The starting design is a 73-residue minibinder set against an RpiR family transcriptional regulator from Clostridium, possibly a single domain of it.

Target sequence: MNEVIYRLLFLVNSNKEKDIYYTIAWTMLNNIKKVPKLNINQLADMCYTSSATISRFIKKLQYESFSEFKEQVDLNLKYYRLKASFNPKFIQEKSSTPDELTNDFYDLVINNLKQTSENLDIRKLDKLVEYIYRYKKIAFFGMQFSQYISMEIQTMLLMLGKLVTAFVDMQEQYQYVDDMDENSLAIILTVAGRVANTELIKKIKNKKAKLVIITQNPNTQYMEEADLVLLYGNPDVKSVESLVGGRYALLSVIDMIYYRYESLYNHTK

Starting design: SQREKDYREVQRLMKADPYLNQKQLDKLLYLLHKLDDELEDIFAQGDPGDPYLAEMRAYINAAADKFIVYMER

This is the structural model for those sequences.
Amino acid sequence: MNEVIYRLLFLVNSNKEKDIYYTIAWTMLNNIKKVPKLNINQLADMCYTSSATISRFIKKLQYESFSEFKEQVDLNLKYYRLKASFNPKFIQEKSSTPDELTNDFYDLVINNLKQTSENLDIRKLDKLVEYIYRYKKIAFFGMQFSQYISMEIQTMLLMLGKLVTAFVDMQEQYQYVDDMDENSLAIILTVAGRVANTELIKKIKNKKAKLVIITQNPNTQYMEEADLVLLYGNPDVKSVESLVGGRYALLSVIDMIYYRYESLYNHTK
Amino acid sequence: SQREKDYREVQRLMKADPYLNQKQLDKLLYLLHKLDDELEDIFAQGDPGDPYLAEMRAYINAAADKFIVYMER
């Protein structure tokens, strides 16, 4: 599945000039369910522009054709419809008892944090912190939520005198790997491990960079390729419900990286 | 039947899960969505009383749940 919705959102959120590309992206997002059913002329009319301008926009998003773009939008819509059918059961079952819904949600979050506390390998945590201290060229990779907390850890480490790379634009992550080598450290942040199964890992390993993966998912496909895997959360990831709280647990691991780095290596202040 | 062919294809793709390429993942998503919709429509009209359809629904629910877990970021 392709990340077409997030590419559109990034364009809207990062475009300070509110130009024609902002207008196209905004119009598409407001009408996203209709887009797979439109031809290029209908979309151009909706955006008050030409089909040539739509074609250039599609190429800017790195799609080869409007047909390919529409197919990816349709697949994204199908994914979100399917995902909605598999939301945690308590959401529907407790809709008229919000206190019970709240308790169920926070119980899952608390349990995930307890599992993280019990299962976090302190030796691996300290090894990761040592890598962060020793390496000069460090990049944090992640999709969506993980991308956002990569910028948070970037800020936290800067306060300890360590500048690392993080990304505002998810599309820049793959290209950035071209600048890495055996003196580079790549840290992938993920909740369910989808990023770890992408071409990104293969590209990083081809550059001979040190690879660390921080994940809730012990998927064996990528564990052998990483130089270090730090597991958090519920190791028995079998359902969408078992992922509840993983975002909070990942954030808590980021805090632990900060505290351990400060404790072990912040000697000057 | 087409539903049965789709179901067997889902089963085949799920067995190959660790090694699916993007095209196979897109196909799996399409079929899971299609079968989930079809089975939801069938069971919304009342329990058909067909053990095979009930077994298929249980499999598709479990497969979709695993797929969503795998696809989360």

The binder's second helix lies along the target helix bearing Leu75, Lys78, Tyr79 and Leu82. Its third helix covers target Tyr79, Leu82, Phe86 and Val240, and its tail reaches the target loops around Met143 and Val191. All structures and effects described here are computed predictions, plausible but untested by experiment.

## Trial 1: Positions 65 and 73

What does Asp65Glu/Arg73Asp do in the third helix and tail?

It ranks far higher than the start and becomes the reference, the design on which later trials build. The longer Glu65 keeps a hydrogen bond to the backbone of target Val240 and also reaches Phe86. Asp73 trades arginine's contacts, including a salt bridge to target Glu3, for a hydrogen bond to target Thr190. Either substitution, or both, could account for the gain.

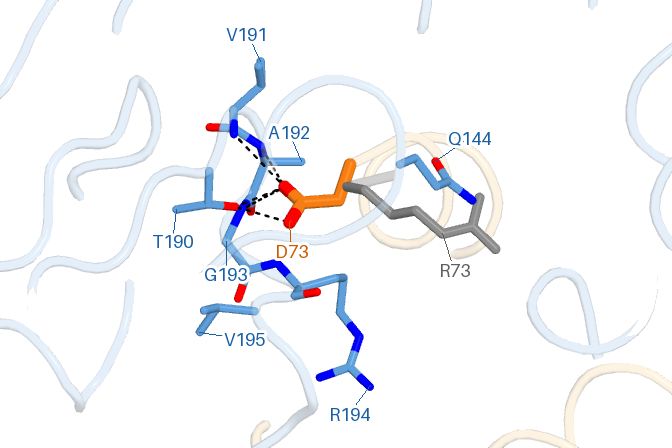
Arg73Asp, with the old side chain gray, the new one orange, and target residues including Gln144, Thr190 and Arg194 blue. The close-ups each come from a single predicted structure, whose polar contacts are dashed; some don't hold up in repeat predictions, and the text doesn't count them.

## Trial 2: Position 68

How does Ile68Thr fare in the third helix?

It is predicted to be very harmful, so isoleucine stays. Ile68 nestles among target Leu82, Lys83, Phe86 and Val240. Threonine picks up target Tyr79 but loses Phe86 and Val240, and binder Glu72 loses its hydrogen bond to Tyr79. A smaller, polar side chain probably fills this largely hydrophobic site poorly.

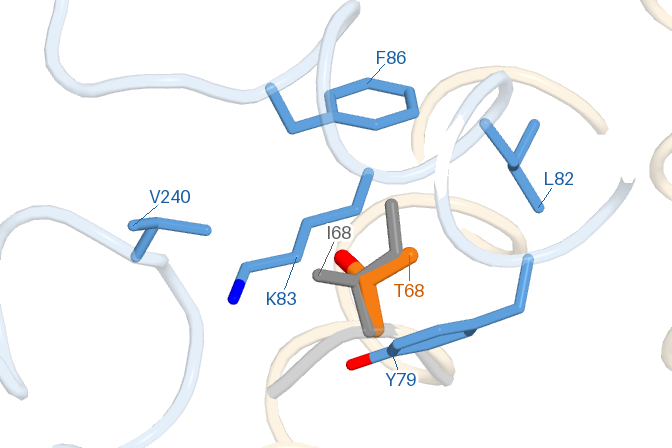
Ile68Thr among target Tyr79, Leu82, Lys83, Phe86 and Val240.

## Trial 3: Position 71

What follows from Met71Arg, at the end of that helix?

The design ranks about level with the reference, which is retained. Arginine keeps contact with target Tyr79 and adds a backbone hydrogen bond to it, but leaves target Met1 and brings a positive charge near target Arg194. These effects may cancel.

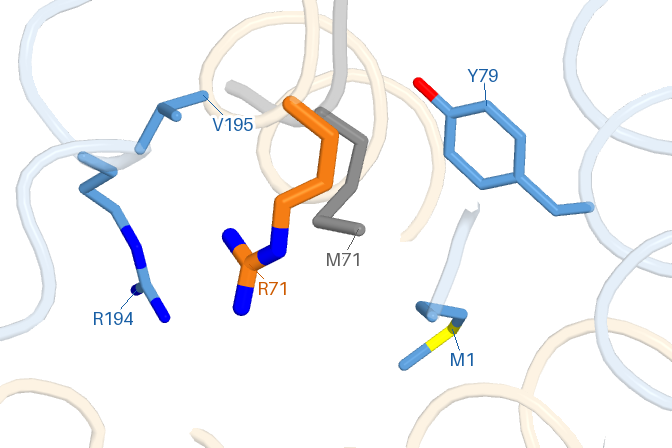
Met71Arg beside target Met1, Tyr79 and Arg194.

## Trial 4: Position 37

Does Asp37Glu, in the second helix, make a difference?

It is predicted to be helpful and is carried forward. Asp37 only grazes target Arg81, and Glu37 has no lasting partner on the target, so local contacts do not explain the gain. Farther away, binder Asp73 acquires a hydrogen bond to the backbone of target Ser146.

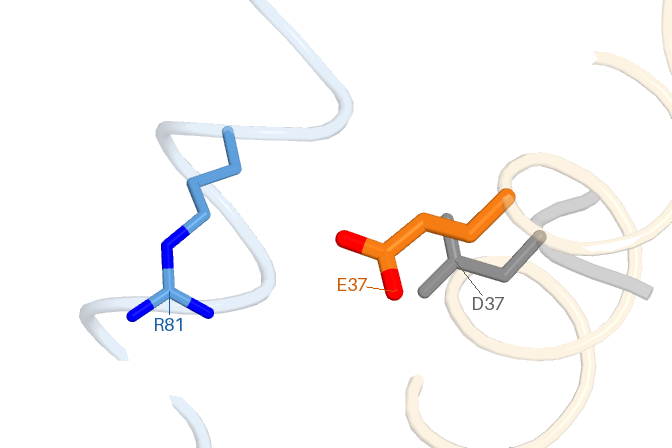
Asp37Glu with target Arg81.

## Trial 5: Positions 69 and 73

Where does Val69Ile/Asp73Trp rank, with two larger side chains?

It ranks lower and is set aside. Ile69, in the third helix, touches target Ser239, Val240 and Leu243 just as valine does. Trp73 rests against target Met143, Arg194 and Val195, but the tail's hydrogen bonds to Ser146, Val191 and Ala192 disappear. That makes tryptophan the likelier cause, though the trial does not separate the two.

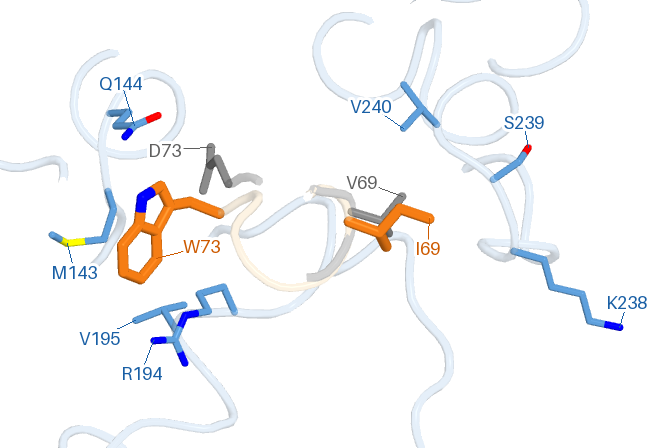
Val69Ile/Asp73Trp near target Met143, Arg194, Ser239 and Val240.

## Trial 6: Positions 26 and 73

What about the conservative pair Asp26Asn/Asp73Glu?

The pair is predicted to be harmful, and both aspartates remain. In the second helix, neutral Asn26 still touches target Leu75 but loses the hydrogen bond to Gln72. Glu73 keeps its charge yet leaves target Ser146, bonding to Thr190 and the backbone of Val191 and Arg194. Either the lost charge or the added length could be responsible.

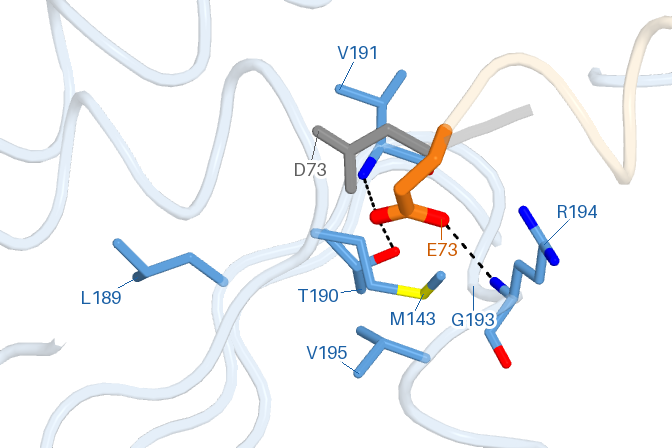
Asp73Glu near target Thr190, Val191 and Arg194.

## Trial 7: Positions 22 and 73

How does Gln22Leu/Asp73Tyr compare with the reference?

This variant ranks lower and is not kept. Leucine's side chain cannot replace the hydrogen bond that Gln22, in the second helix, makes to the backbone of target Met1. Tyr73 lies against target Met143 and Gln144 but gives up the bonds to Ser146 and Ala192, while binder Tyr70 leaves target Asn197. Lost polar contacts at either site may contribute.

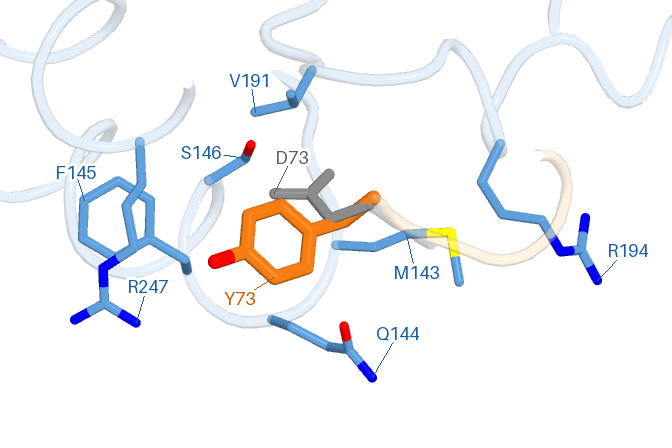
Asp73Tyr near target Met143, Gln144, Ser146 and Val191.

## Trial 8: Positions 40 and 65

What happens with Glu40Met/Glu65Asp, which restores a starting residue?

It is predicted to be harmful, so the reference stands. Position 40, in the second helix, only brushes target Ser85 either way, and Asp65 keeps the contacts with target Ser239 and Val240. The substituted sites offer no clear explanation, although binder Asp73 rearranges its hydrogen bonds to the target backbone.

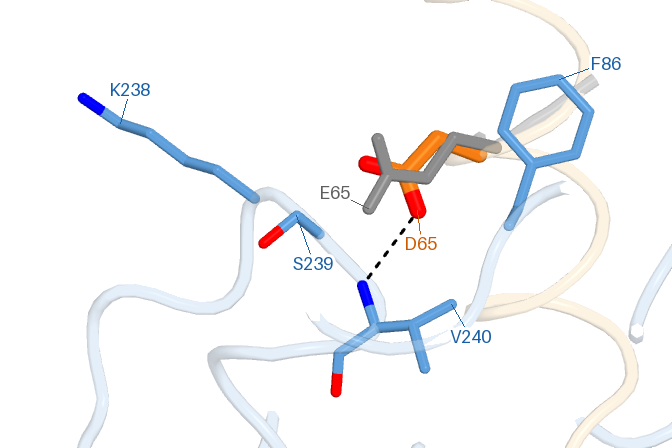
Glu65Asp beside target Phe86, Ser239 and Val240.

## Trial 9: Positions 65 and 70

What if Glu65Leu/Tyr70Phe makes the third helix more hydrophobic?

The result ranks lower, and neither substitution is adopted. Leu65 contacts target Phe86 but loses Ser239 and the hydrogen bond to the Val240 backbone. Phe70 touches target Asn197, as tyrosine does. The missing acceptor at position 65 is a plausible cause, but it is not isolated, and binder Asp73 also loses its bonds to target Ser146.

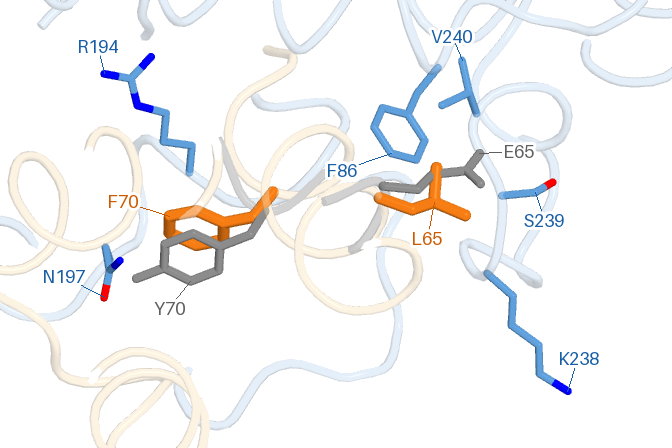
Glu65Leu/Tyr70Phe with target Phe86, Asn197, Ser239 and Val240.

## Trial 10: Position 67

Does the hydroxyl added by Phe67Tyr matter?

It is predicted to be harmful, and phenylalanine is retained. Both rings lean from the third helix onto target Tyr79, and the hydroxyl gains no hydrogen bond to the target. Binder Asp73 loses bonds to the backbone of target Ser146, Val191 and Ala192, so the effect may be indirect.

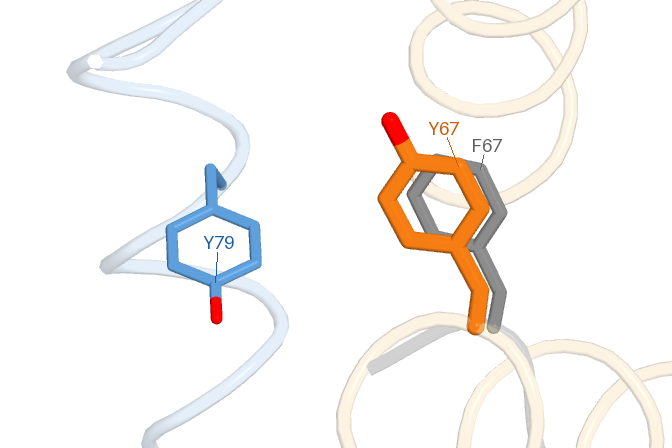
Phe67Tyr next to target Tyr79.

## Trial 11: Position 32

How does the second helix take Leu32Phe?

The variant ranks far lower and is dropped. Leucine hardly reaches target Leu82, whereas phenylalanine presses against it. Meanwhile, binder Asp36 loses target Leu82, and binder Tyr30 loses target Lys78. The bulky ring may make its own contact at the cost of unseating its neighbours.

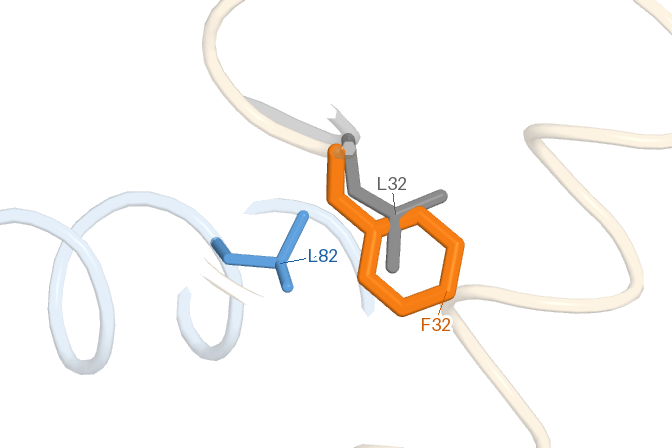
Leu32Phe beside target Leu82.

## Trial 12: Position 64

What comes of Ala64Leu in the third helix?

This substitution is predicted to be very harmful, so alanine stays. Both side chains meet target Leu82 and Phe86. With leucine, binder His33 gains Leu82, but binder Tyr30 and Asp36 lose their contacts with target Lys78 and Leu82, and binder Glu72 loses its bond to target Tyr79. The larger side chain probably wedges apart closely fitted helices.

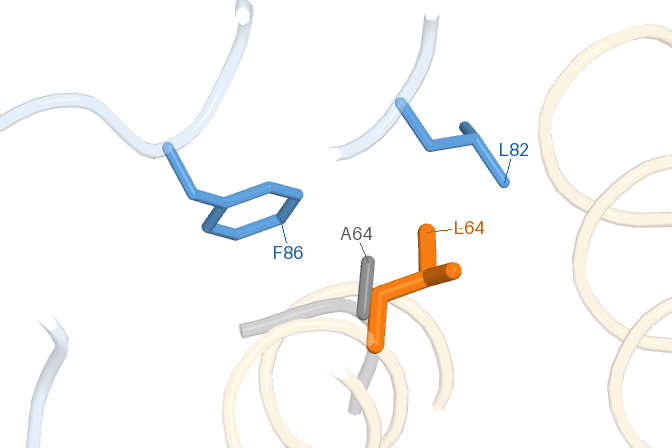
Ala64Leu against target Leu82 and Phe86.

## Trial 13: Position 19

What is the effect of Tyr19Trp, in a binder loop?

It is predicted to be harmless but no real help, leaving the reference unchanged. Tyrosine lies against target Gln221 and Tyr222, while tryptophan merely skims Gln221. This suggests that the loop contact contributes little.

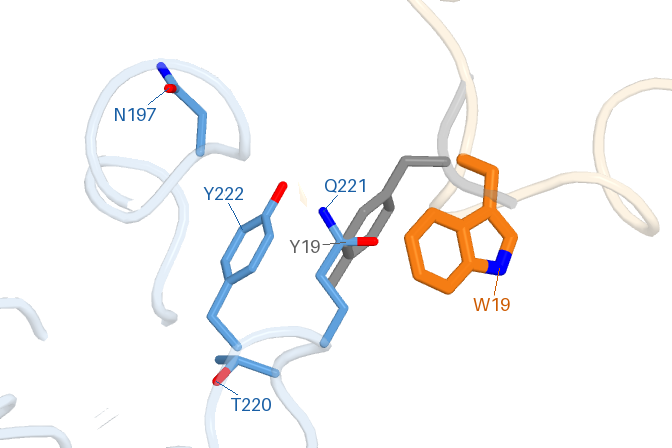
Tyr19Trp near target Gln221 and Tyr222.

## Trial 14: Position 36

Where does Asp36His, in the second helix, leave the design?

It ranks higher and becomes the reference. Aspartate touches only target Leu82, whereas histidine spans Leu82, Ser85 and Phe86 and forms a hydrogen bond to Ser85. A polar ring seems to suit this partly hydrophobic patch better than a short, charged side chain. The gain comes even though binder Tyr19 leaves target Gln221.

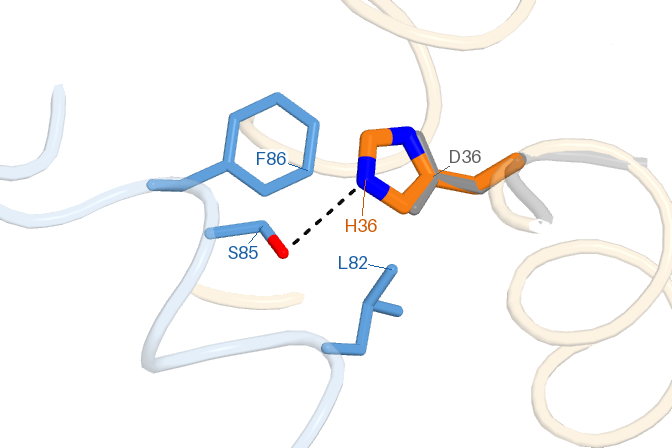
Asp36His with target Leu82, Ser85 and Phe86.

## Trial 15: Position 29

How does Leu29Asp fare on the same helix?

It ranks far lower, so leucine is kept. Leu29 sits against target Leu75 and Tyr79. Aspartate keeps Tyr79 and reaches target Met1 but loses Leu75. Placing a carboxylate here probably strips it of water without providing a salt bridge in return.

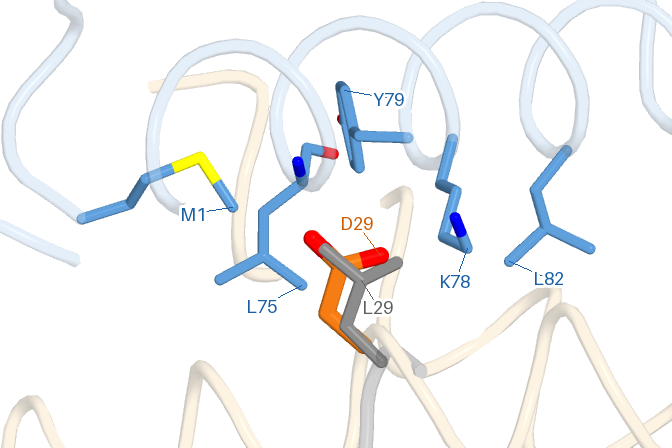
Leu29Asp among target Met1, Leu75 and Tyr79.

## The resulting design

Which design ranks highest overall?

It is the one from trial 14, carrying Asp36His/Asp37Glu/Asp65Glu/Arg73Asp. It ranks far higher than the start, and its interface is predicted with confidence.

Final design: SQREKDYREVQRLMKADPYLNQKQLDKLLYLLHKLHEELEDIFAQGDPGDPYLAEMRAYINAAAEKFIVYMED

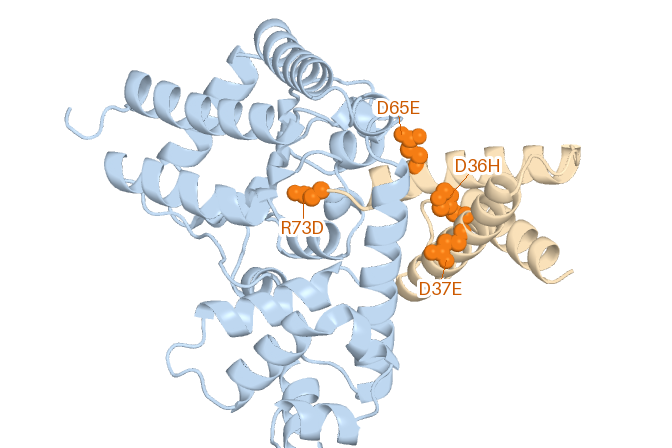
The whole final complex, with the target pale blue, the binder pale orange, and side chains that differ from the start as orange spheres.

What does this target want from a binder?

The predictions favor a closely fitted hydrophobic core over target Leu75, Tyr79, Leu82, Phe86 and Val240. The binder supplies it with aliphatic Leu29 and Ile68, aromatic Phe67 and small Ala64. Beside this core, they favor a hydrogen-bonding ring at binder position 36, facing target Ser85.

The highest-ranked design also uses acidic side chains: Asp26 bonds to target Gln72, Glu65 to the Val240 backbone, Glu72 to Tyr79 and Lys83, and Asp73 to Ser146. The case for each is less certain, since positions 26, 65 and 73 change only in pairs and 72 is never varied. Glutamate is preferred to aspartate at binder position 37 for no evident local reason, while positions 19 and 71 tolerate the substitutions tried.

The predictions argue against a hydroxyl on binder Phe67 and, more tentatively, against larger residues at 73. Above all, they favor keeping polar side chains out of binder positions 29 and 68, and extra bulk out of 32 and 64.